# Reading a minibinder interface on a Paenibacillus DUF4304 protein

The surface covered in this run was a stretch of beta sheet, with neighbouring loops and short helical segments, on a DUF4304 domain-containing protein from Paenibacillus. It mixed hydrophobic and aromatic side chains with charged ones. The 64-residue minibinder lay across it with two helices joined by a loop.

Target: MAVSEAEQARQQTIQIIAERYQPLFKYLKSKKCLRQKSGDFTFDISFTGSKYGELRVFVSVETSIAPPDANCIFISPIVNLTRKYKKIDSYHVITTSERERVIEEICRYIDEFVLPFFARFENIEVLSQEVSKQGFLPHRKNWDRFSLTTKRFLELYPPSPSF

Starting binder: MMTEEEEEREMIRESLEFLQEQLKQFVKFAEENYGGPNPKMSRVDKMRYRWLTLNIKELKRLLS

Structure prediction before any mutation:
């Protein structure tokens, strides 16, 4: 299999996904990410892969109130946002059948898990209270309560004191 | 029956095992695509590698 065929297959997959989320997300081709900005936050769905046609998908949140070298408050493979443990975080997209299945799965994860996750940032007071107790991710095996990005978020958006 | 402190430590231990497996898979990916983890990786791959390594170190510190 030629490297250019593998890269082309991955790019076709990304393009189809990106088109489905316009204009909600802007596709930044040079960065291979779908980006939405709202309030302080930049929401990214990023794609990376191998010369062998593997595709990996990451979800990240950055905040404008922190310096660029410390502005990431969340990053995870998309599969960790699902309610079930997923051991594998990469996809093969070489054949047309593989691409169709991967597009369907990734778009379903975006709709069911990623968009609702990004929507949590609309109410930062509620989010900071929830995150301070349990982190961003509820699943025990990918639990991020003690992660350094979670700690950074809580420093920047501390939960309000109770009265 | 475990105490709340014992339960928290067990959750930290489970998280550490999960992240160590994720780092192993990432290193294999990086070996295949970059000749190992290095600064020439994509931005998101560098962020993921840094996140994994730093958080594994922190979880180990919490268990020490």
């Amino acid at each position: 299999m030629a490297v250019s065929e593998a890269e082309q297959a991955r790019q076709q997959t990304i393009q189809i996904i990106a088109e489905r989320y316009q204009p909600l997300f802007k596709y930044l081709k040079s960065k291979k990410c779908l980006r939405q900005k709202s309030g302080d936050f930049t929401f990214d769905i990023s794609f990376t892969g191998s010369k062998y046609g593997e595709l990996r998908v990451f979800v990240s949140v950055e905040t404008s109130i922190a310096p660029p070298d410390a502005n990431c408050i969340f990053i995870s493979p998309i599969v960790n946002l699902t309610r079930k443990y997923k051991k594998i975080d990469s996809y093969h997209v070489i054949t047309t059948s593989e691409r169709e299945r991967v597009i369907e799965e990734i778009c379903r994860y975006i709709d069911e898990f990623v968009l609702p996750f990004f929507a949590r940032f609309e109410n930062i007071e509620v989010l900071s209270q929830e995150v301070s107790k349990q982190g961003f991710l509820p699943h025990r095996k990918n639990w991020d309560r003690f992660s350094l990005t979670t700690k950074r978020f809580l420093e920047l958006y501390p939960p309000s004191p109770s009265f | 029956m475990m105490t709340e402190e014992e339960e928290e430590r067990e959750m930290i231990r489970e998280s550490l095992e999960f992240l160590q497996e994720q780092l192993k898979q990432f290193v294999k990916f990086a070996e295949e695509n970059y000749g190992g983890p290095n600064p020439k990786m994509s931005r998101v791959d560098k962020m993921r590698y840094r996140w994994l390594t730093l958080n594994i170190k922190e979880l180990k510190r919490l268990l020490s």

All structures and binding outcomes here were computed, and none was checked by experiment. A script chose the edits, applying each step to the best design so far.

## Step 1: positions 33 and 42

The edits were N to Q at position 33 and S to D at position 42. In helix 1, N33 had rested on target S50 and hydrogen-bonded to the K51 backbone. In the loop, S42 had hydrogen-bonded to target T48.

This variant gained a great deal of predicted affinity, and both edits were carried forward. The hydrogen bonds survived, and the longer Q33 also packed against target K51. Elsewhere, binder S15 and R50 picked up bonds to the target backbone. A closer overall fit may explain the gain, but neither edit was tested alone.

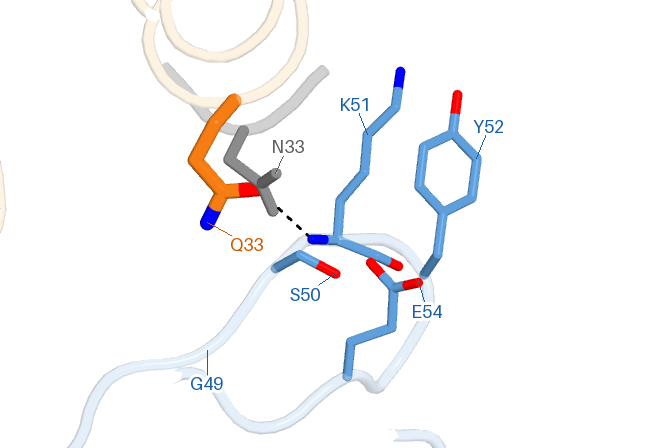
N to Q at position 33 near target S50 and K51, with the old side chain gray, the new one orange and target residues blue. These views use one predicted model apiece and draw its polar contacts as dashes; the discussion ignores those that don't recur across predictions.

## Step 2: positions 33 and 50

The edits were Q to Y at position 33, which had contacted target S50 and K51, and R to K at position 50, in helix 2, which had bonded to the target's D69 backbone.

Predicted binding was greatly diminished. Y33 traded target K51 for packing on Y52 and a hydrogen bond to E54, while K50 found no lasting partner. Losing either backbone bond could have mattered.

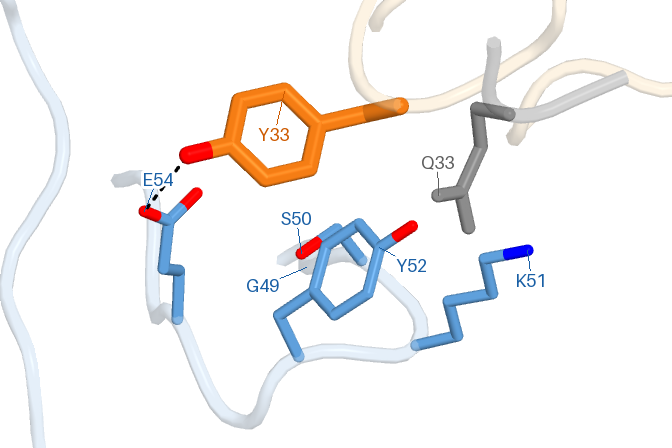
Q to Y at position 33, beside target S50, K51, Y52 and E54.

## Step 3: positions 43 and 45

Early in helix 2, the edits were R to S at position 43 and D to P at position 45. R43 had hydrogen-bonded to target S46, near the positive K31 and R35. D45 had formed a salt bridge with target R56.

Carrying these, the binder was predicted to bind far worse than the best design so far, and could not be placed reliably. Proline cannot form that salt bridge and may have distorted the helix, though the other edit could also be responsible.

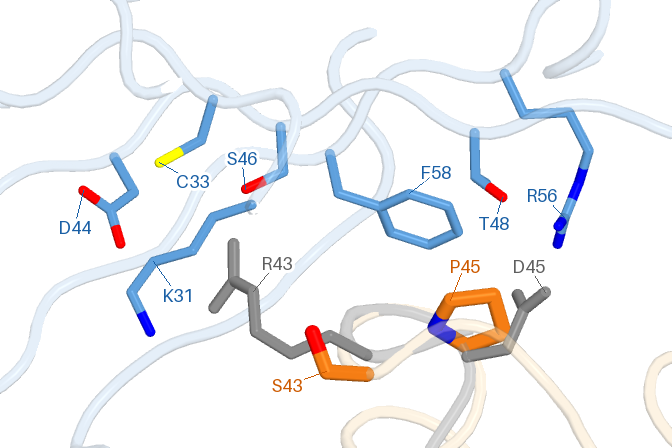
R to S at position 43 and D to P at position 45, overlaid on the earlier pose near target S46, T48 and R56.

## Step 4: positions 43 and 58

The edits were R to E at position 43, the partner of target S46, and E to L at position 58. Further along helix 2, E58 had packed on target L148 and paired with K151.

The variant looked like a much worse binder in the prediction, with no dependable pose. Glutamate might seem suited to the target's nearby positive charges, but any benefit was apparently outweighed by losing the arginine, the K151 salt bridge or both.

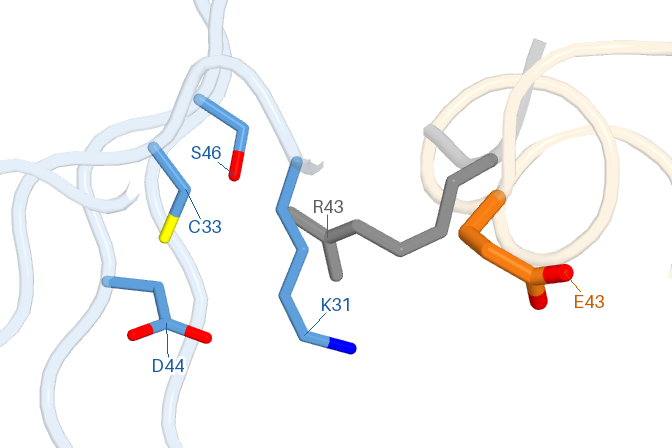
R to E at position 43, near target K31, D44 and S46.

## Step 5: position 48

The edit was R to N at position 48, in helix 2, where arginine had lain against target F58 and P77.

The variant lost much of its predicted affinity. N48 reached only F58, and binder D45 lost its salt bridge to target R56. Arginine's long side chain probably filled space that asparagine could not.

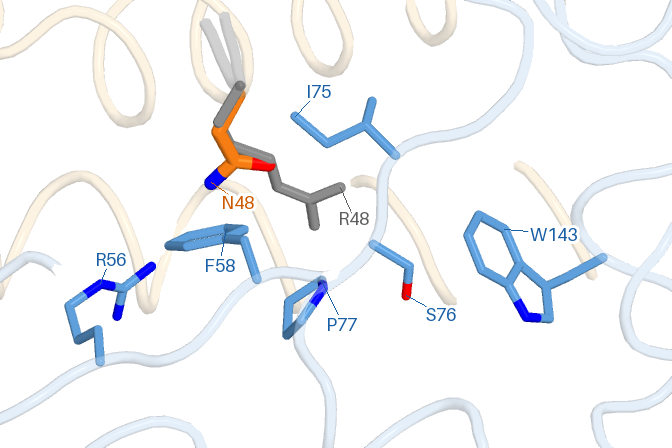
R to N at position 48, near target F58, I75 and P77.

## Step 6: positions 33 and 50

The edits were Q to L at position 33 and R to E at position 50. The old residues had bonded to the target backbone at K51 and D69, respectively.

Modelled binding fell sharply, and the binder shifted on the target. L33 kept only target S50, and E50 held no stable contact. Neither new side chain can normally donate a hydrogen bond, which may explain the slippage.

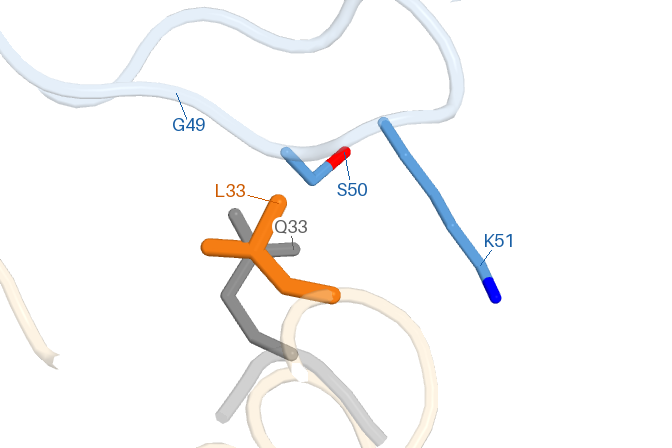
Q to L at position 33, beside target G49, S50 and K51.

## Step 7: position 22

The edit was Q to M at position 22, in helix 1, where glutamine had only grazed target N80.

With methionine, the binder was expected to bind far worse, and its placement became uncertain. So light a contact does not readily explain this, though a polar group may be needed opposite N80.

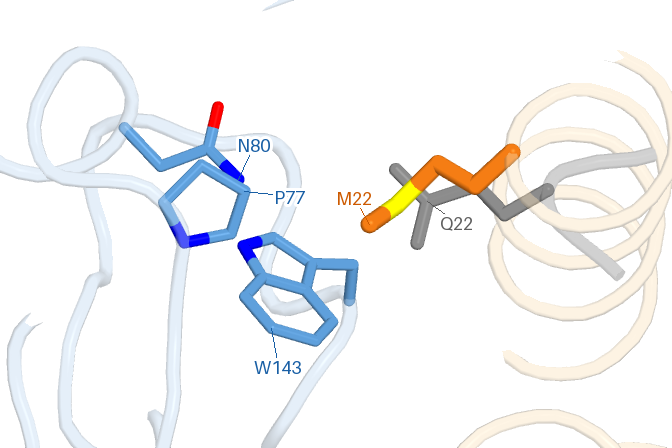
Q to M at position 22, near target P77, N80 and W143.

## Step 8: positions 19 and 50

The edits were L to I at position 19, which had packed from helix 1 onto target W143, and R to P at position 50, the partner of the target's D69 backbone.

The prediction suggested a much poorer binder. I19 only brushed W143, and P50 made no consistent contact. Looser packing, the missing bond or a proline within helix 2 could each have contributed.

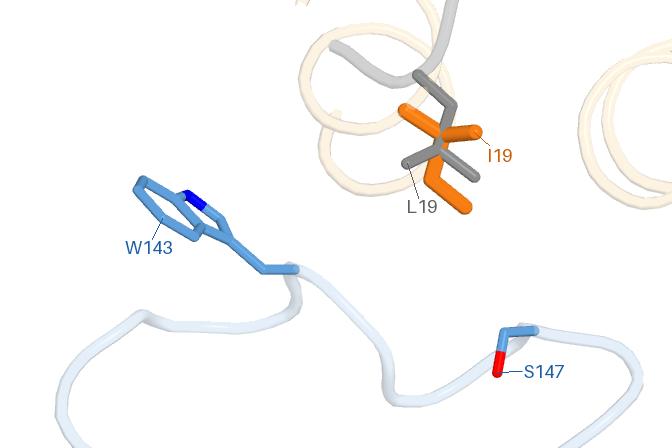
L to I at position 19, near target W143 and S147.

## Step 9: positions 33 and 50

The edits were Q to R at position 33, beside target S50 and K51, and R to M at position 50, which had reached target D69.

Predicted affinity dropped steeply, and no trustworthy pose emerged. Arginine may have been repelled by target K51, while methionine could not replace the bond to the D69 backbone.

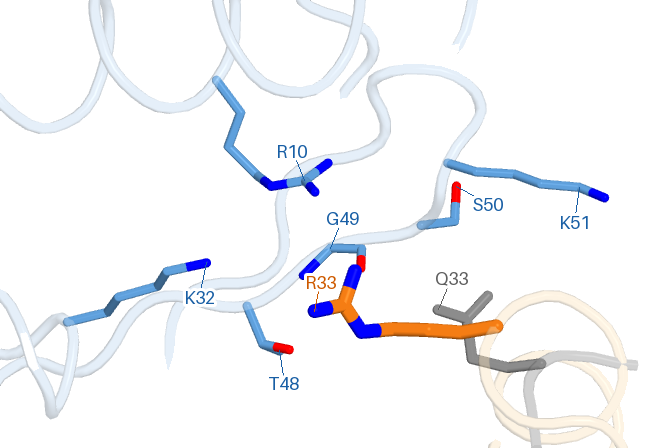
Q to R at position 33, near target K32, S50 and K51.

## Step 10: positions 29 and 32

In helix 1, the edits were F to T at position 29 and E to Y at position 32. F29 had packed on target S50 and R56, whereas E32 had just skimmed K51 and Y52.

Computed binding was greatly weakened, leaving the pose unresolved. Threonine probably could not cover the surface that the ring had, although the tyrosine's share is unknown.

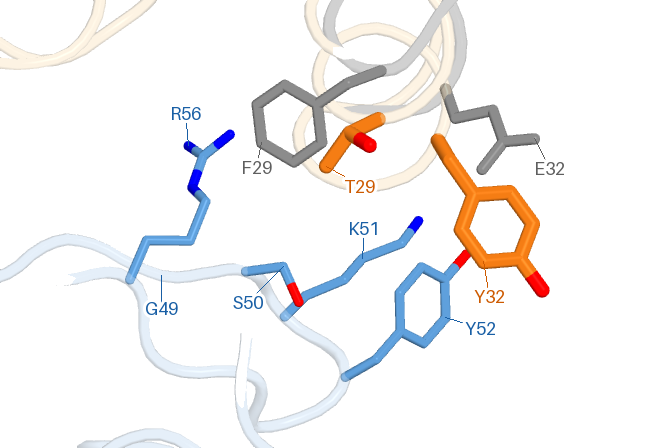
F to T at position 29 and E to Y at position 32, near target S50, K51, Y52 and R56.

## Step 11: position 29

The edit was F to H at position 29, the ring lying against target S50 and R56.

The binder was predicted to bind far worse than the best design so far, again without a reliable pose. Together with the threonine variant, this suggested a need for a large nonpolar side chain here.

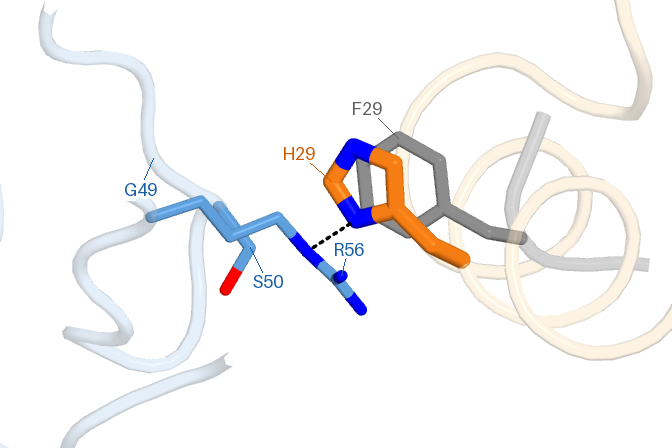
F to H at position 29, near target G49, S50 and R56.

## Step 12: positions 32 and 51

The edits were E to F at position 32, lightly touching target K51 and Y52, and W to E at position 51. From helix 2, W51 had packed on target I75, W143 and T149, also hydrogen-bonding to T149.

This looked like a worse binder in the model. F32 packed on target Y52, and E51 formed a salt bridge with R152 but lost W143 and the T149 hydrogen bond. Binder Q33 also let go of target K51. The new contacts apparently did not repay those losses.

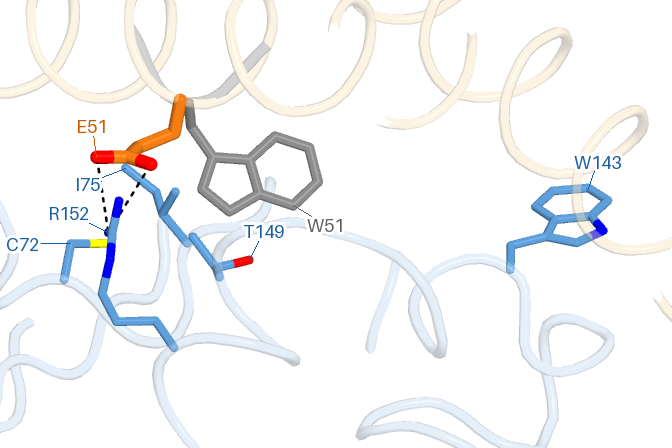
W to E at position 51, near target I75, W143, T149 and R152.

## Step 13: position 43

The edit was R to L at position 43, which had bonded to target S46 while sitting near K31 and R35.

The variant suffered a large loss of predicted affinity, and L43 had no persistent target contact. As serine and glutamate had hinted, arginine's reach and hydrogen bonding seemed worth the nearby like charges.

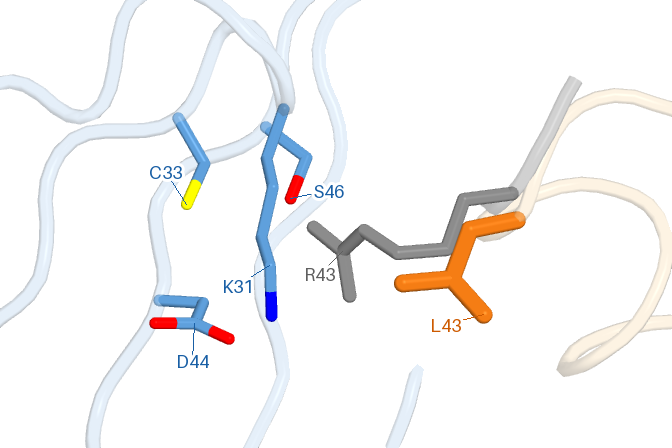
R to L at position 43, near target K31, D44 and S46.

## Step 14: position 50

The edit was R to L at position 50, whose side chain had bonded to the target's D69 backbone.

Expected binding was much reduced, and the binder found no convincing placement. This edit isolated position 50, suggesting that losing arginine could itself account for the earlier setbacks involving it. The position 33 substitutions tested alongside therefore remained hard to judge.

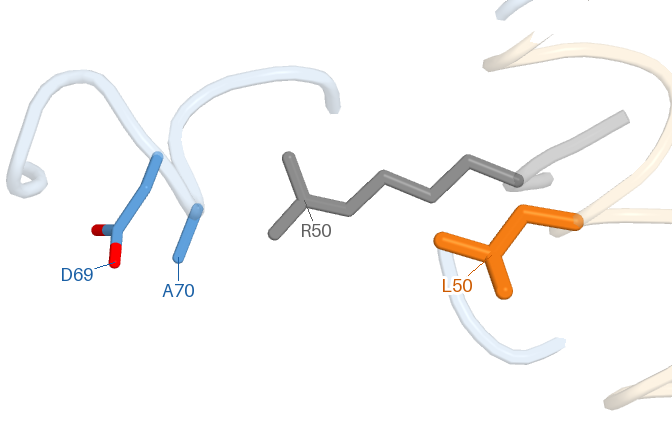
R to L at position 50, near target D69 and A70.

## Step 15: position 25

The edit was Q to G at position 25, a helix 1 site with no regular target contact.

Carrying glycine, the binder was predicted to bind better than the best design so far, and the edit was kept. G25 made no contact either, and binder R48 lost its packing on target P77. The contacts did not explain the gain.

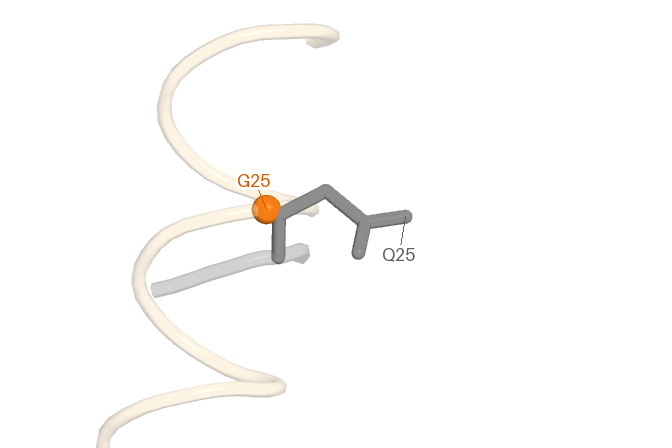
Q to G at position 25, with no target residue close enough to draw.

## Step 16: positions 15 and 62

The edits were S to G at position 15 and L to Q at position 62. In helix 1, S15 had bonded to the target backbone at N142 and W143. Near the end of helix 2, L62 had only grazed target F146 and K151.

The variant looked like a better binder in the prediction, and both edits were kept. G15 just brushed target W143, while Q62 hydrogen-bonded to the F146 backbone. Binder E8 gained a salt bridge with target R145, and binder D45 a bond to T48. Glycine may have let helix 1 settle differently, or glutamine may have secured helix 2; their effects were not separated.

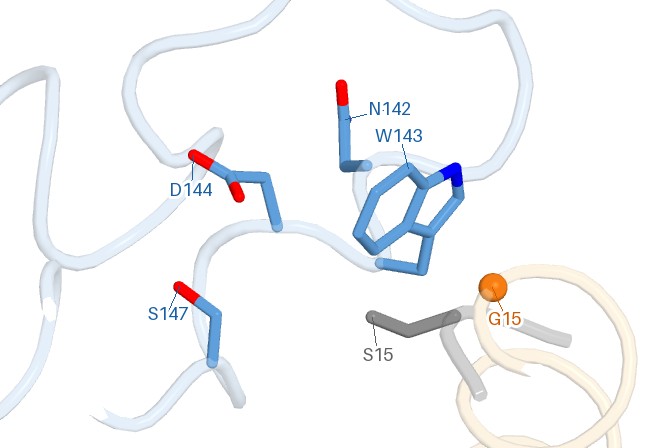
S to G at position 15, near target N142, W143 and D144.

## What this target wants from a binder

The best design overall combined the edits of steps 1, 15 and 16. It ranked far above the start, with a confidently predicted interface.

Final binder: MMTEEEEEREMIREGLEFLQEQLKGFVKFAEEQYGGPNPKMDRVDKMRYRWLTLNIKELKRQLS

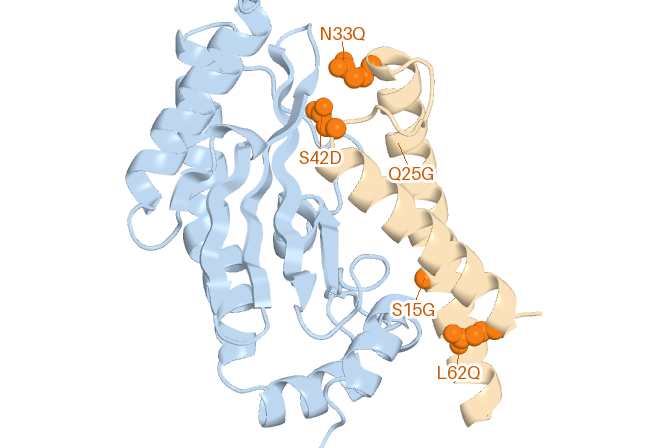
The final complex, with the target pale blue, the binder pale orange and side chains that differ from the start as orange spheres.

The predictions favored nonpolar cover on the target's hydrophobic patches. Binder M11, I12, F18, L19 and L59 covered the region around target W143 and F146, while binder V44, M47 and W51 covered target F58 and I75. At position 29, phenylalanine against target R56 did much better than histidine.

They also favored long polar side chains, with the clearest support from single edits. In the final model, binder R43 paired with target E62, R48 lay on F58 and P77, R50 bonded to the D69 backbone, and Q22 bonded to N80. Binder acids E8, E14, D45 and E58 met target R145, R140, R56 and K151, respectively, though none was tested alone. Q33, D42 and Q62 added contacts, each arriving as part of a pair.

The predictions argued against shortening R48 or making positions 22, 43 or 50 hydrophobic, even where a contact looked marginal or a like charge sat nearby. Prolines in helix 2 and the loss of W51 also accompanied poorer predictions, although always alongside another edit.